Interviewer: The target is a flavodoxin-like domain-containing protein, with this sequence: MKVAILSGSVYGTAEEVARHAERLLKAAGHEAWHKAGMTLDELKAFGPEAFLSVTSTTGMGELPDNLLPLYHALRDQLPDWRGRPAAVLALGDSSYDQFCGGGEMMRELHAELGLREVQEMLRLDASETVTPEVDAEPWIARFAAALSA

The starting minibinder is: QSIELLDEKVKFKDGDILEVILREEIGKYALHVKFRDIEITFNIESDGYSKEEQLEDLEFILEVLVKVFKEEKASEEAINALIEIFEKAKELV

In silico complex, binder last:
């Protein structure tokens, strides 16, 4: 299945998790593609059949700047991807007020696009992990299996 | 066309069943794992890859699956069986 991996990162952690997810999804036989700073035109040209959003949260509880342009473009155009499987992998820090707010924004966008949430959003807490890409592996493997079901 | 190298099906006392199938296909090995509601096939590239690279891929897949099994609270017997089957698979790639 063609899987587009969207990422938003302030310090590069979410991008690293997205690249790890790309590796695991490819190992599971999917045509996974990730690009930091992906444009809507590039996303459409890929022809995604499924979506994974991997994003951190800013100190203001919002999406990182490198994902915001794509977020706004998707909300403005609302491409007809209704029913396509999707999931959100959110990074946050529970010591701050807006835990995983960026992830919540992408989950809302997925719903506005009519995407089918095939897996409950994962919330990784930076205050509890130093290896989020490793900690995400079981969840990513389940997402890969859900896409093959 | 494919050649089946390994077909392991283990039934545990708690009623769980672990199935692992390794097939050789053109340019890859296909490793199918089924446990409870989890069913996933991994591809291990062989064309242009060394045996050492294939073994690293098997070890990566095993490490991921062990974490999945632990989250599912799989029995120690099921986790040990998974590990043992993967050791057999390493000898066959």
């Amino acid at each position: 299945m063609k899987v587009a991996i969207l990422s938003g990162s302030v310090y590069g952690t979410a991008e690293e998790v997205a690249r790890h997810a790309e590796r695991l999804l490819k190992a599971a036989g999917h045509e996974a593609w990730h690009k930091a700073g992906m444009t809507l035109d590039e996303l459409k040209a890929f022809g995604p059949e499924a979506f994974l959003s991997v994003t951190s949260t800013t100190g203001m509880g919002e999406l990182p700047d490198n994902l915001l342009p794509l977020y706004h473009a998707l909300r403005d155009q609302l491409p007809d991807w209704r029913g396509r499987p999707a999931a959100v992998l959110a990074l946050g820090d529970s010591s701050y007020d807006q835990f995983c707010g960026g992830g919540e924004m992408m989950r809302e966008l997925h719903a506005e696009l009519g995407l089918r949430e095939v897996q409950e959003m994962l919330r990784l807490d930076a205050s509890e992990t130093v290896t989020p890409e490793v900690d995400a592996e079981p969840w990513i493997a389940r997402f890969a299996a859900a896409l093959s079901a | 066309q494919s050649i089946e190298l390994l077909d392991e099906k283990v039934k545990f006392k708690d009623g769980d069943i672990l199935e692992v199938i390794l097939r050789e296909e053109i340019g890859k090995y296909a490793l199918h794992v089924k446990f409870r509601d989890i069913e996933i096939t991994f591809n291990i590239e062989s064309d242009g890859y060394s045996k050492e690279e294939q073994l690293e891929d098997l070890e990566f897949i095993l490490e991921v699956l062990v974490k999945v099994f632990k989250e599912e609270k799989a029995s120690e017997e099921a986790i040990n069986a998974l590990i043992e089957i993967f050791e057999k698979a390493k000898e066959l790639v």

Designer: All structures and binding changes here come from computer predictions, not laboratory measurements.

Interviewer: What does E71D, in the binder's first helix, do?

Designer: Predicted binding is weaker. Like the original glutamate, Asp71 rests against the target's Pro138 and forms a salt bridge with its Arg142. The binder's Lys67 even gains a contact with target Val134, so the contacts don't explain the decline. The starting sequence remains the baseline, the best design so far, on which each new swap is made.

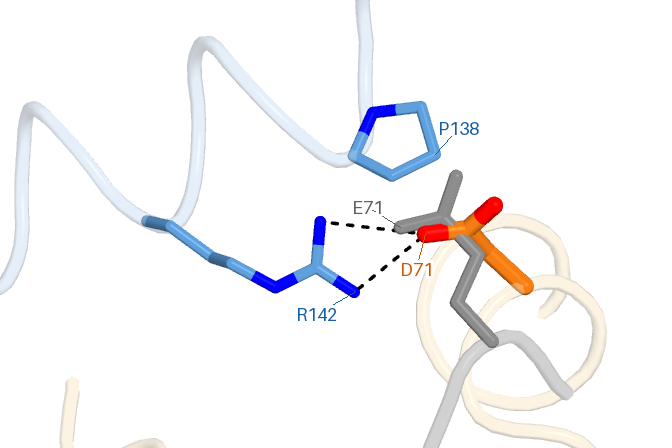
E71D beside target Pro138 and Arg142, with the old side chain in gray, the new one in orange and target residues in blue. Only one of the repeated predictions is pictured each time, with dashes for its possible hydrogen bonds; some don't hold up in repeat predictions, and the text doesn't count them.

Interviewer: How about K67Y+E72K, on the same helix?

Designer: Computed binding goes down sharply. In the baseline, binder Lys67 pairs with target Glu137, and binder Glu72 with target Arg142. Tyrosine removes one charge and lysine reverses the other, which probably costs both salt bridges, though the new complex is too uncertain to show it.

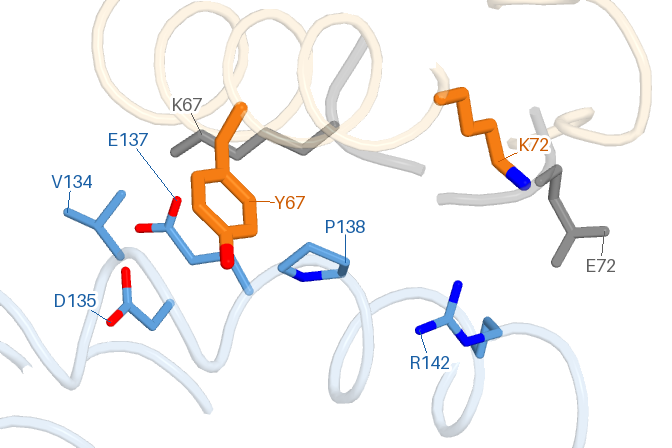
K67Y+E72K with target Val134, Asp135, Glu137, Pro138 and Arg142.

Interviewer: And I40R, on the binder's fourth strand?

Designer: That is expected to reduce affinity greatly. Binder Ile40 lies against target Ala145, whose methyl group offers nothing to balance a charge. Arginine is probably too long and polar for that spot, and no reliable binding arrangement emerges.

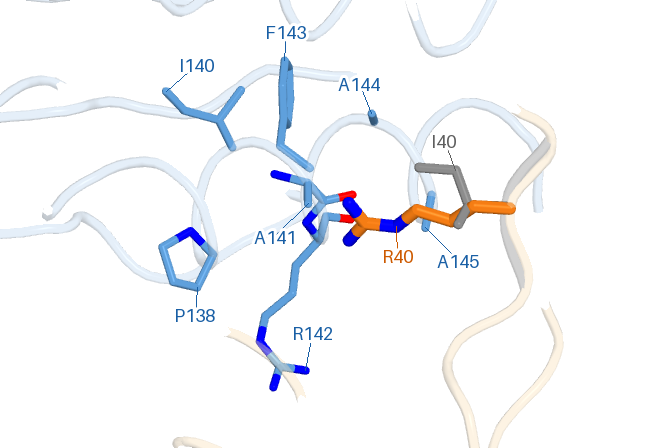
I40R laid onto the earlier design's pose, near target Ala141, Arg142, Ala144 and Ala145.

Interviewer: What happens with K67V?

Designer: Predicted binding is weaker. The valine touches target Pro138 but gives up the lysine's salt bridge to target Glu137. A small nonpolar contact apparently cannot replace that charge pair.

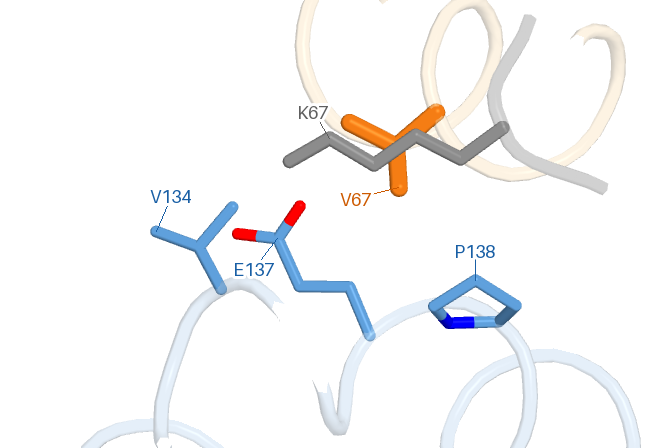
K67V with target Val134, Glu137 and Pro138.

Interviewer: What about K67R?

Designer: Computed binding goes up, and this design becomes the baseline. Binder Arg67 keeps the salt bridge to the target's Glu137 while also lying against its Val134 and Pro138. Arginine's longer reach and broad, flat tip seem to supply charge and packing together, where valine offers only packing.

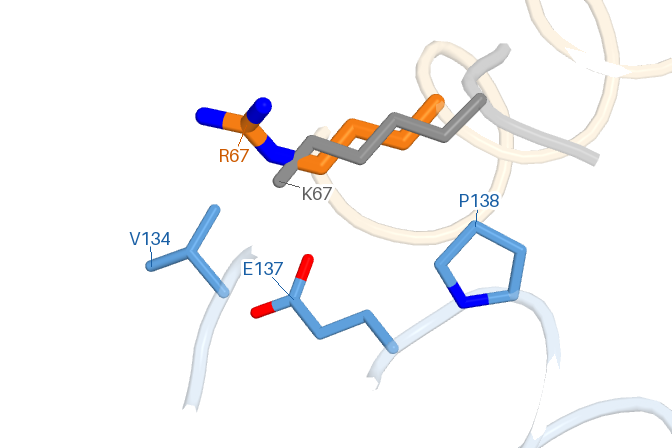
K67R with target Val134, Glu137 and Pro138.

Interviewer: How does I40R+F60R fare?

Designer: Predicted binding is far weaker, with no dependable placement of the binder. In the baseline, its Ile40 covers target Ala141 and Ala145, and its Phe60, on the first helix, sits against target Arg23 and Leu24. Both swaps put charge into nonpolar contacts, and the target's Arg23 may also repel the new Arg60.

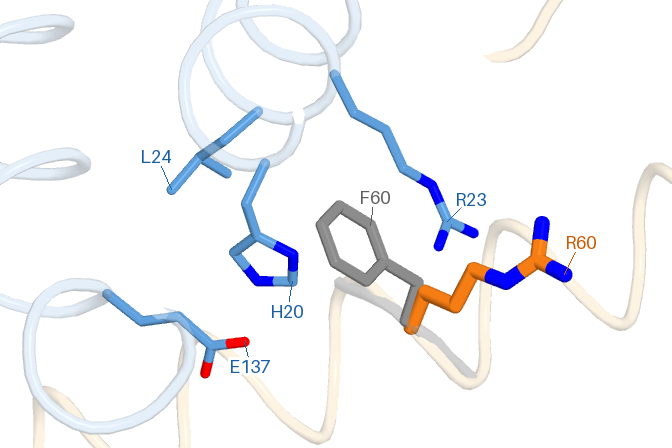
F60R laid onto the earlier design's pose, with target His20, Arg23, Leu24 and Glu137.

Interviewer: What does E72P do?

Designer: Computed binding drops steeply. Binder Glu72 has a salt bridge to target Arg142, which proline only grazes. The binder's Asp37 picks up a salt bridge to that arginine and its Ile38 contacts it too, but these evidently don't compensate. Proline also lacks a backbone amide hydrogen and may disturb the helix.

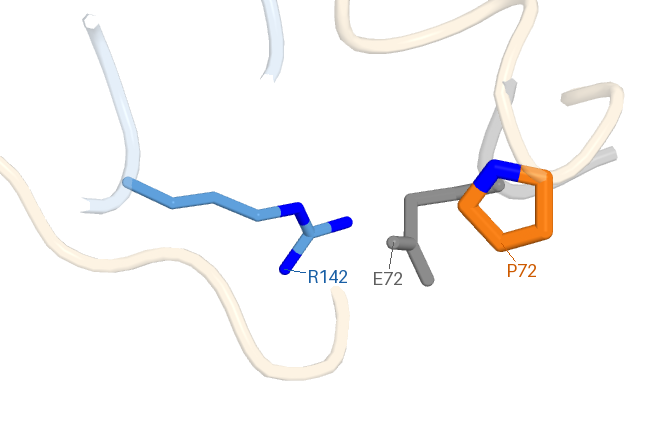
E72P beside target Arg142.

Interviewer: And E56W+E72I, both in the first helix?

Designer: The pair is expected to reduce affinity substantially. Binder Glu56 only brushes target Arg23, whereas Glu72 makes a salt bridge to target Arg142 that isoleucine cannot. That loss is a plausible cause, but the tryptophan could contribute, and there is no trustworthy structure to inspect.

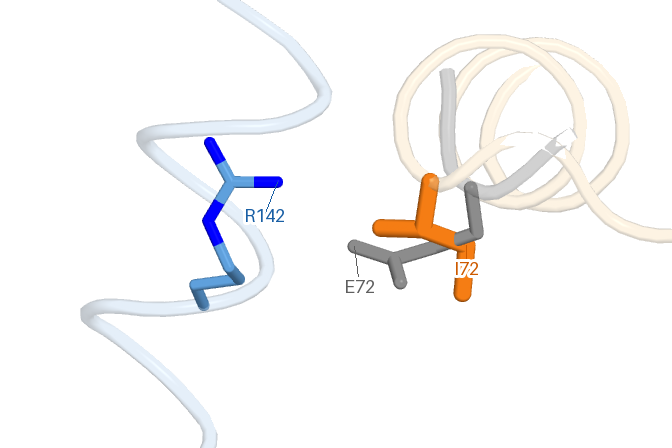
E72I beside target Arg142.

Interviewer: What comes of F60K?

Designer: Predicted binding is much weaker, and the binder's position becomes uncertain. The swap removes the aromatic ring that rests on target Arg23 and Leu24. A flexible, positive lysine probably covers the leucine poorly and brings like charges together.

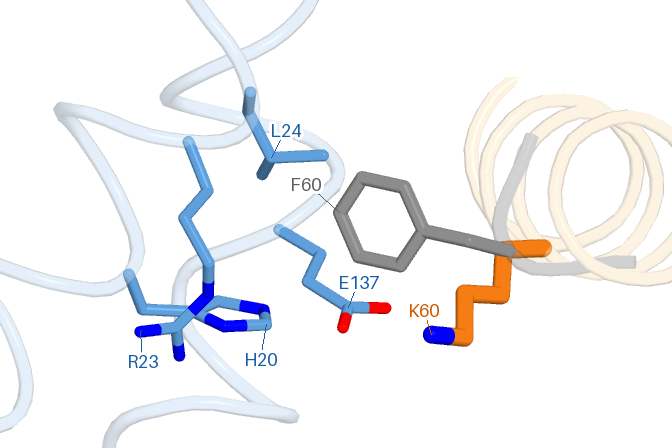
F60K with target His20, Arg23, Leu24 and Glu137.

Interviewer: How about F42Y+E63D?

Designer: Computed binding falls a long way, leaving no credible bound arrangement. Binder Phe42, on the fourth strand, contacts target Ala27, while Glu63, on the binder's helix, hardly reaches target Glu137. Tyrosine's hydroxyl may be hard to accommodate, and aspartate suits helices less well than glutamate, but the effects can't be separated.

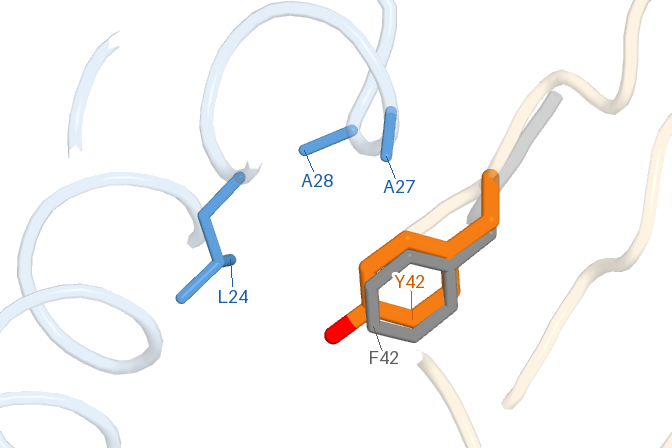
F42Y with target Leu24, Ala27 and Ala28.

Interviewer: What is the result of E72Q?

Designer: Predicted binding is weaker. Glutamine is about the size of glutamate but neutral, and the salt bridge to target Arg142 dwindles to a marginal contact. That suggests the negative charge itself matters at binder position 72.

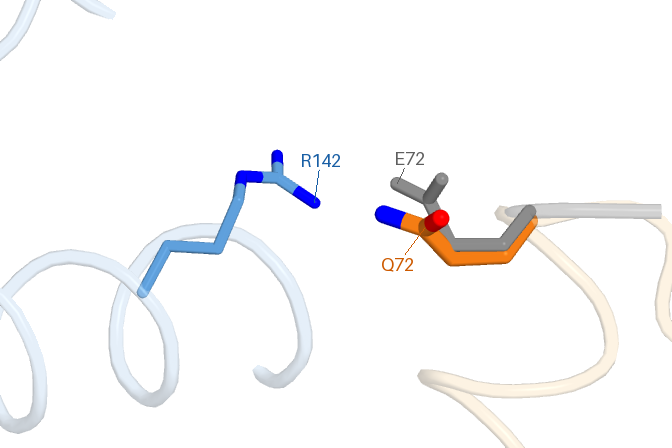
E72Q beside target Arg142.

Interviewer: And V64L+V68I, along the first helix?

Designer: These swaps are expected to reduce affinity severely. Binder Val64 fits against target Leu24 and Glu137, and binder Val68 against target Pro138. Each swap adds just one carbon, yet the complex is no longer reliably predicted. Space may be tight at one or both positions.

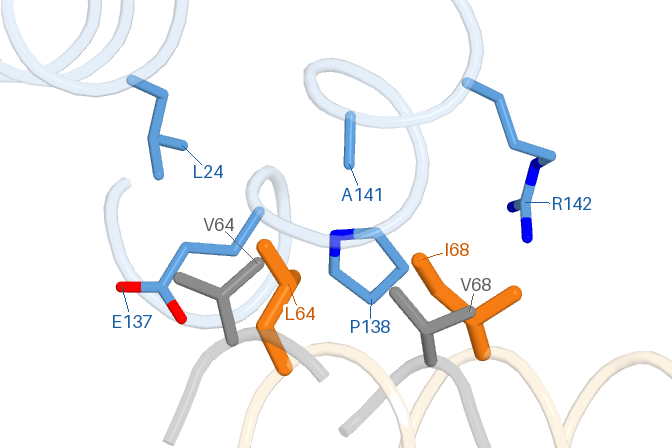
V64L+V68I with target Leu24, Glu137, Pro138, Ala141 and Arg142.

Interviewer: What does E71D do on the baseline carrying K67R?

Designer: Here predicted binding is stronger, so Asp71 joins Arg67 in the baseline. Either acid touches target Pro138 and pairs with target Arg142, so those contacts don't explain the reversal. The only sequence difference from the earlier E71D design is at binder position 67, one helical turn away, which suggests the two positions influence each other.

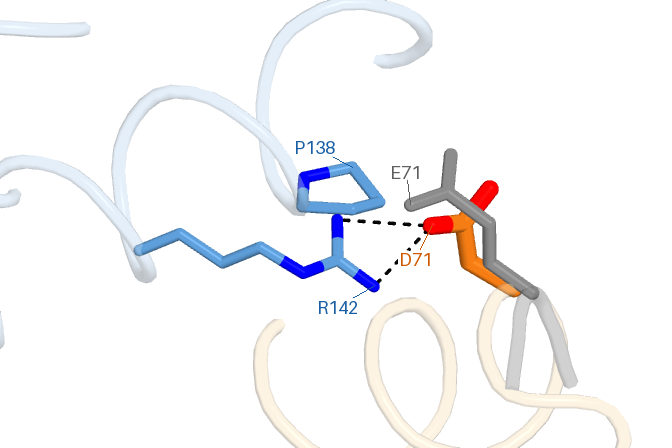
E71D with target Pro138 and Arg142.

Interviewer: How does V64K+D71R turn out?

Designer: Computed binding goes down heavily, with no convincing fit to the target. Lysine puts a long, charged chain where binder Val64 meets target Leu24 and Glu137. Arginine replaces binder Asp71, turning an attraction to target Arg142 into a likely repulsion. Either could be responsible.

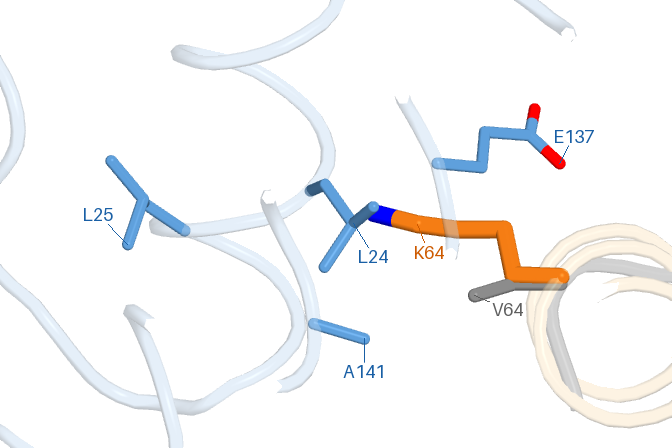
V64K laid onto the earlier design's pose, with target Leu24, Leu25, Glu137 and Ala141.

Interviewer: What about R67M+E72N?

Designer: Predicted binding is far weaker. Binder Arg67 and Glu72 form salt bridges with target Glu137 and Arg142 respectively, and both replacements are neutral. The new contacts can't be determined, but the result agrees with K67V and E72Q, which each remove one of those charges.

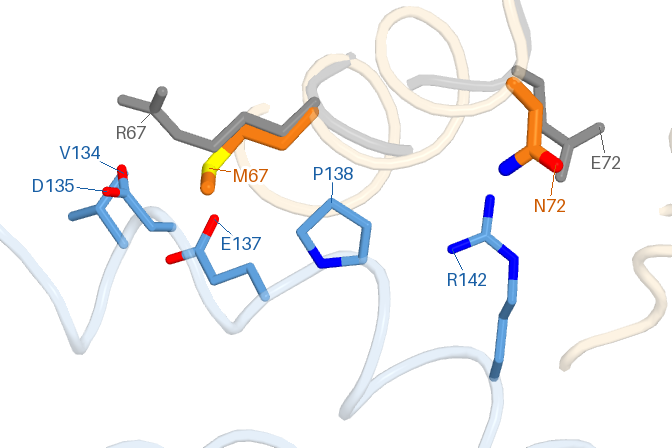
R67M+E72N laid onto the earlier design's pose, with target Val134, Asp135, Glu137, Pro138 and Arg142.

Interviewer: And I40L+N43Q, on the fourth strand?

Designer: This design is expected to enhance affinity, and both swaps enter the baseline. Binder Leu40 contacts target Ala144 and Ala145, where isoleucine meets Ala141 and Ala145. Binder Gln43 retains the backbone-to-backbone hydrogen bond with target Ala27 and adds a contact with Gly29 in a target loop. The gain could come from either adjustment or both.

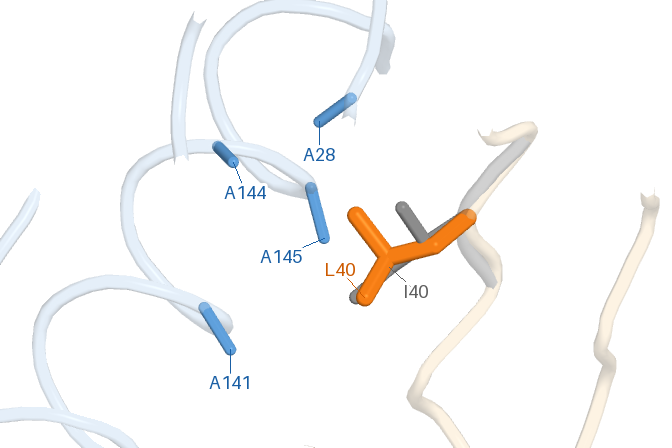
I40L with target Ala28, Ala141, Ala144 and Ala145.

Interviewer: What happens with L40M+F42L, on that same strand?

Designer: Computed binding plunges, and the bound geometry is unresolved. In the baseline, binder Leu40 covers target Ala144 and Ala145, and binder Phe42 covers target Ala27 and Ala28. Both replacements are hydrophobic, so shape probably matters too: methionine is more flexible, and leucine lacks phenylalanine's flat face.

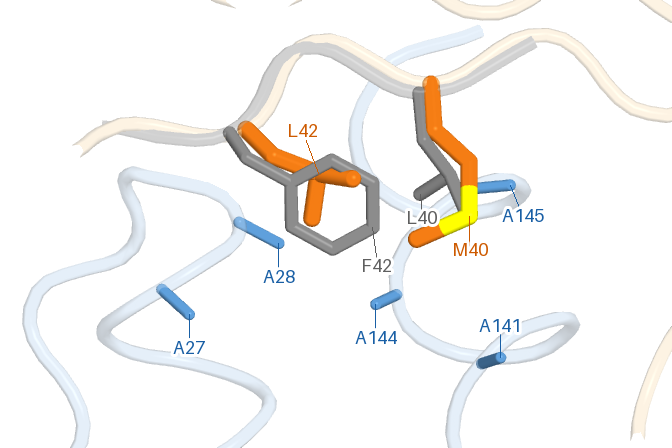
L40M+F42L with target Ala27, Ala28, Ala141, Ala144 and Ala145.

Interviewer: How does F60W+D71I fare?

Designer: Predicted binding is stronger, and both swaps are kept. Binder Trp60 lays a larger ring on the same target residues, Arg23 and Leu24. Binder Ile71 loses the salt bridge to target Arg142 but touches target Val134 as well as Pro138. Elsewhere, the binder's Asp37 forms a salt bridge with that arginine and its Ile38 leans against it, while its Phe42 loses contact with target Ala28. Broader nonpolar coverage may explain the gain, though neither swap can be credited alone.

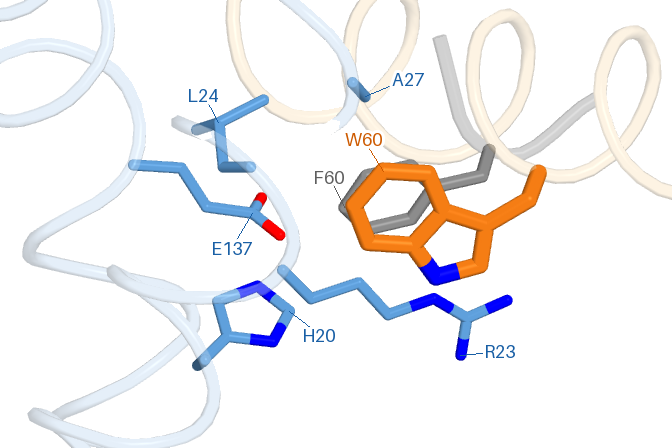
F60W with target His20, Arg23, Leu24, Ala27 and Glu137.

Interviewer: Which design is best overall?

Designer: That one, which carries I40L+N43Q+F60W+K67R+E71I relative to the start. Its predicted binding is far stronger than the starting binder's, and its interface is modelled with confidence. Its sequence is: QSIELLDEKVKFKDGDILEVILREEIGKYALHVKFRDIELTFQIESDGYSKEEQLEDLEWILEVLVRVFKIEKASEEAINALIEIFEKAKELV

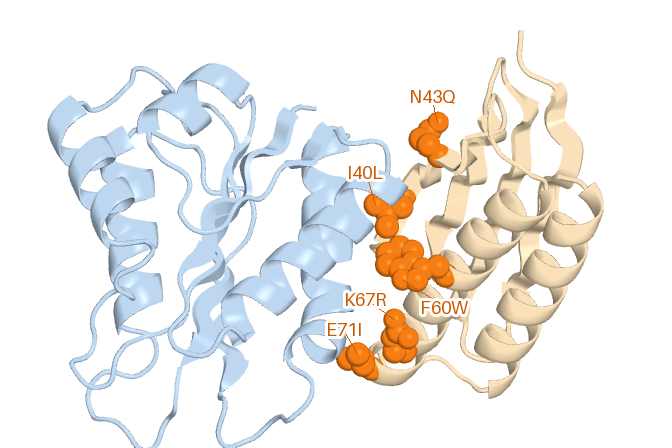
The whole final complex, with the target in pale blue, the binder in pale orange and side chains that differ from the start as orange spheres.

Interviewer: What does this target want from a binder?

Designer: The predictions favor a closely fitted nonpolar center flanked by complementary charges. On the binder's strand, that means leucine at 40 against target Ala141, Ala144 and Ala145, phenylalanine at 42 against target Ala27, and a backbone hydrogen bond from Gln43 to the same alanine. On the binder's helix, they favor a large aromatic at 60 over target Arg23 and Leu24, and compact valines at 64 and 68 against target Leu24, Glu137 and Pro138.

The favored charges are arginine at binder position 67, facing target Glu137, and glutamate at 72, facing target Arg142, with support from Asp37 in a binder loop. Binder position 71 depends on its surroundings: it can be acidic or, at least alongside Trp60, an isoleucine covering target Val134 and Pro138.

The predictions argue against positive charges at binder positions 40 and 60, and against removing the charge at 67 or 72, particularly with proline at 72. From paired swaps only, they also suggest caution about enlarging the two valines, placing positive charges at 64 and 71, or replacing the binder's Phe42.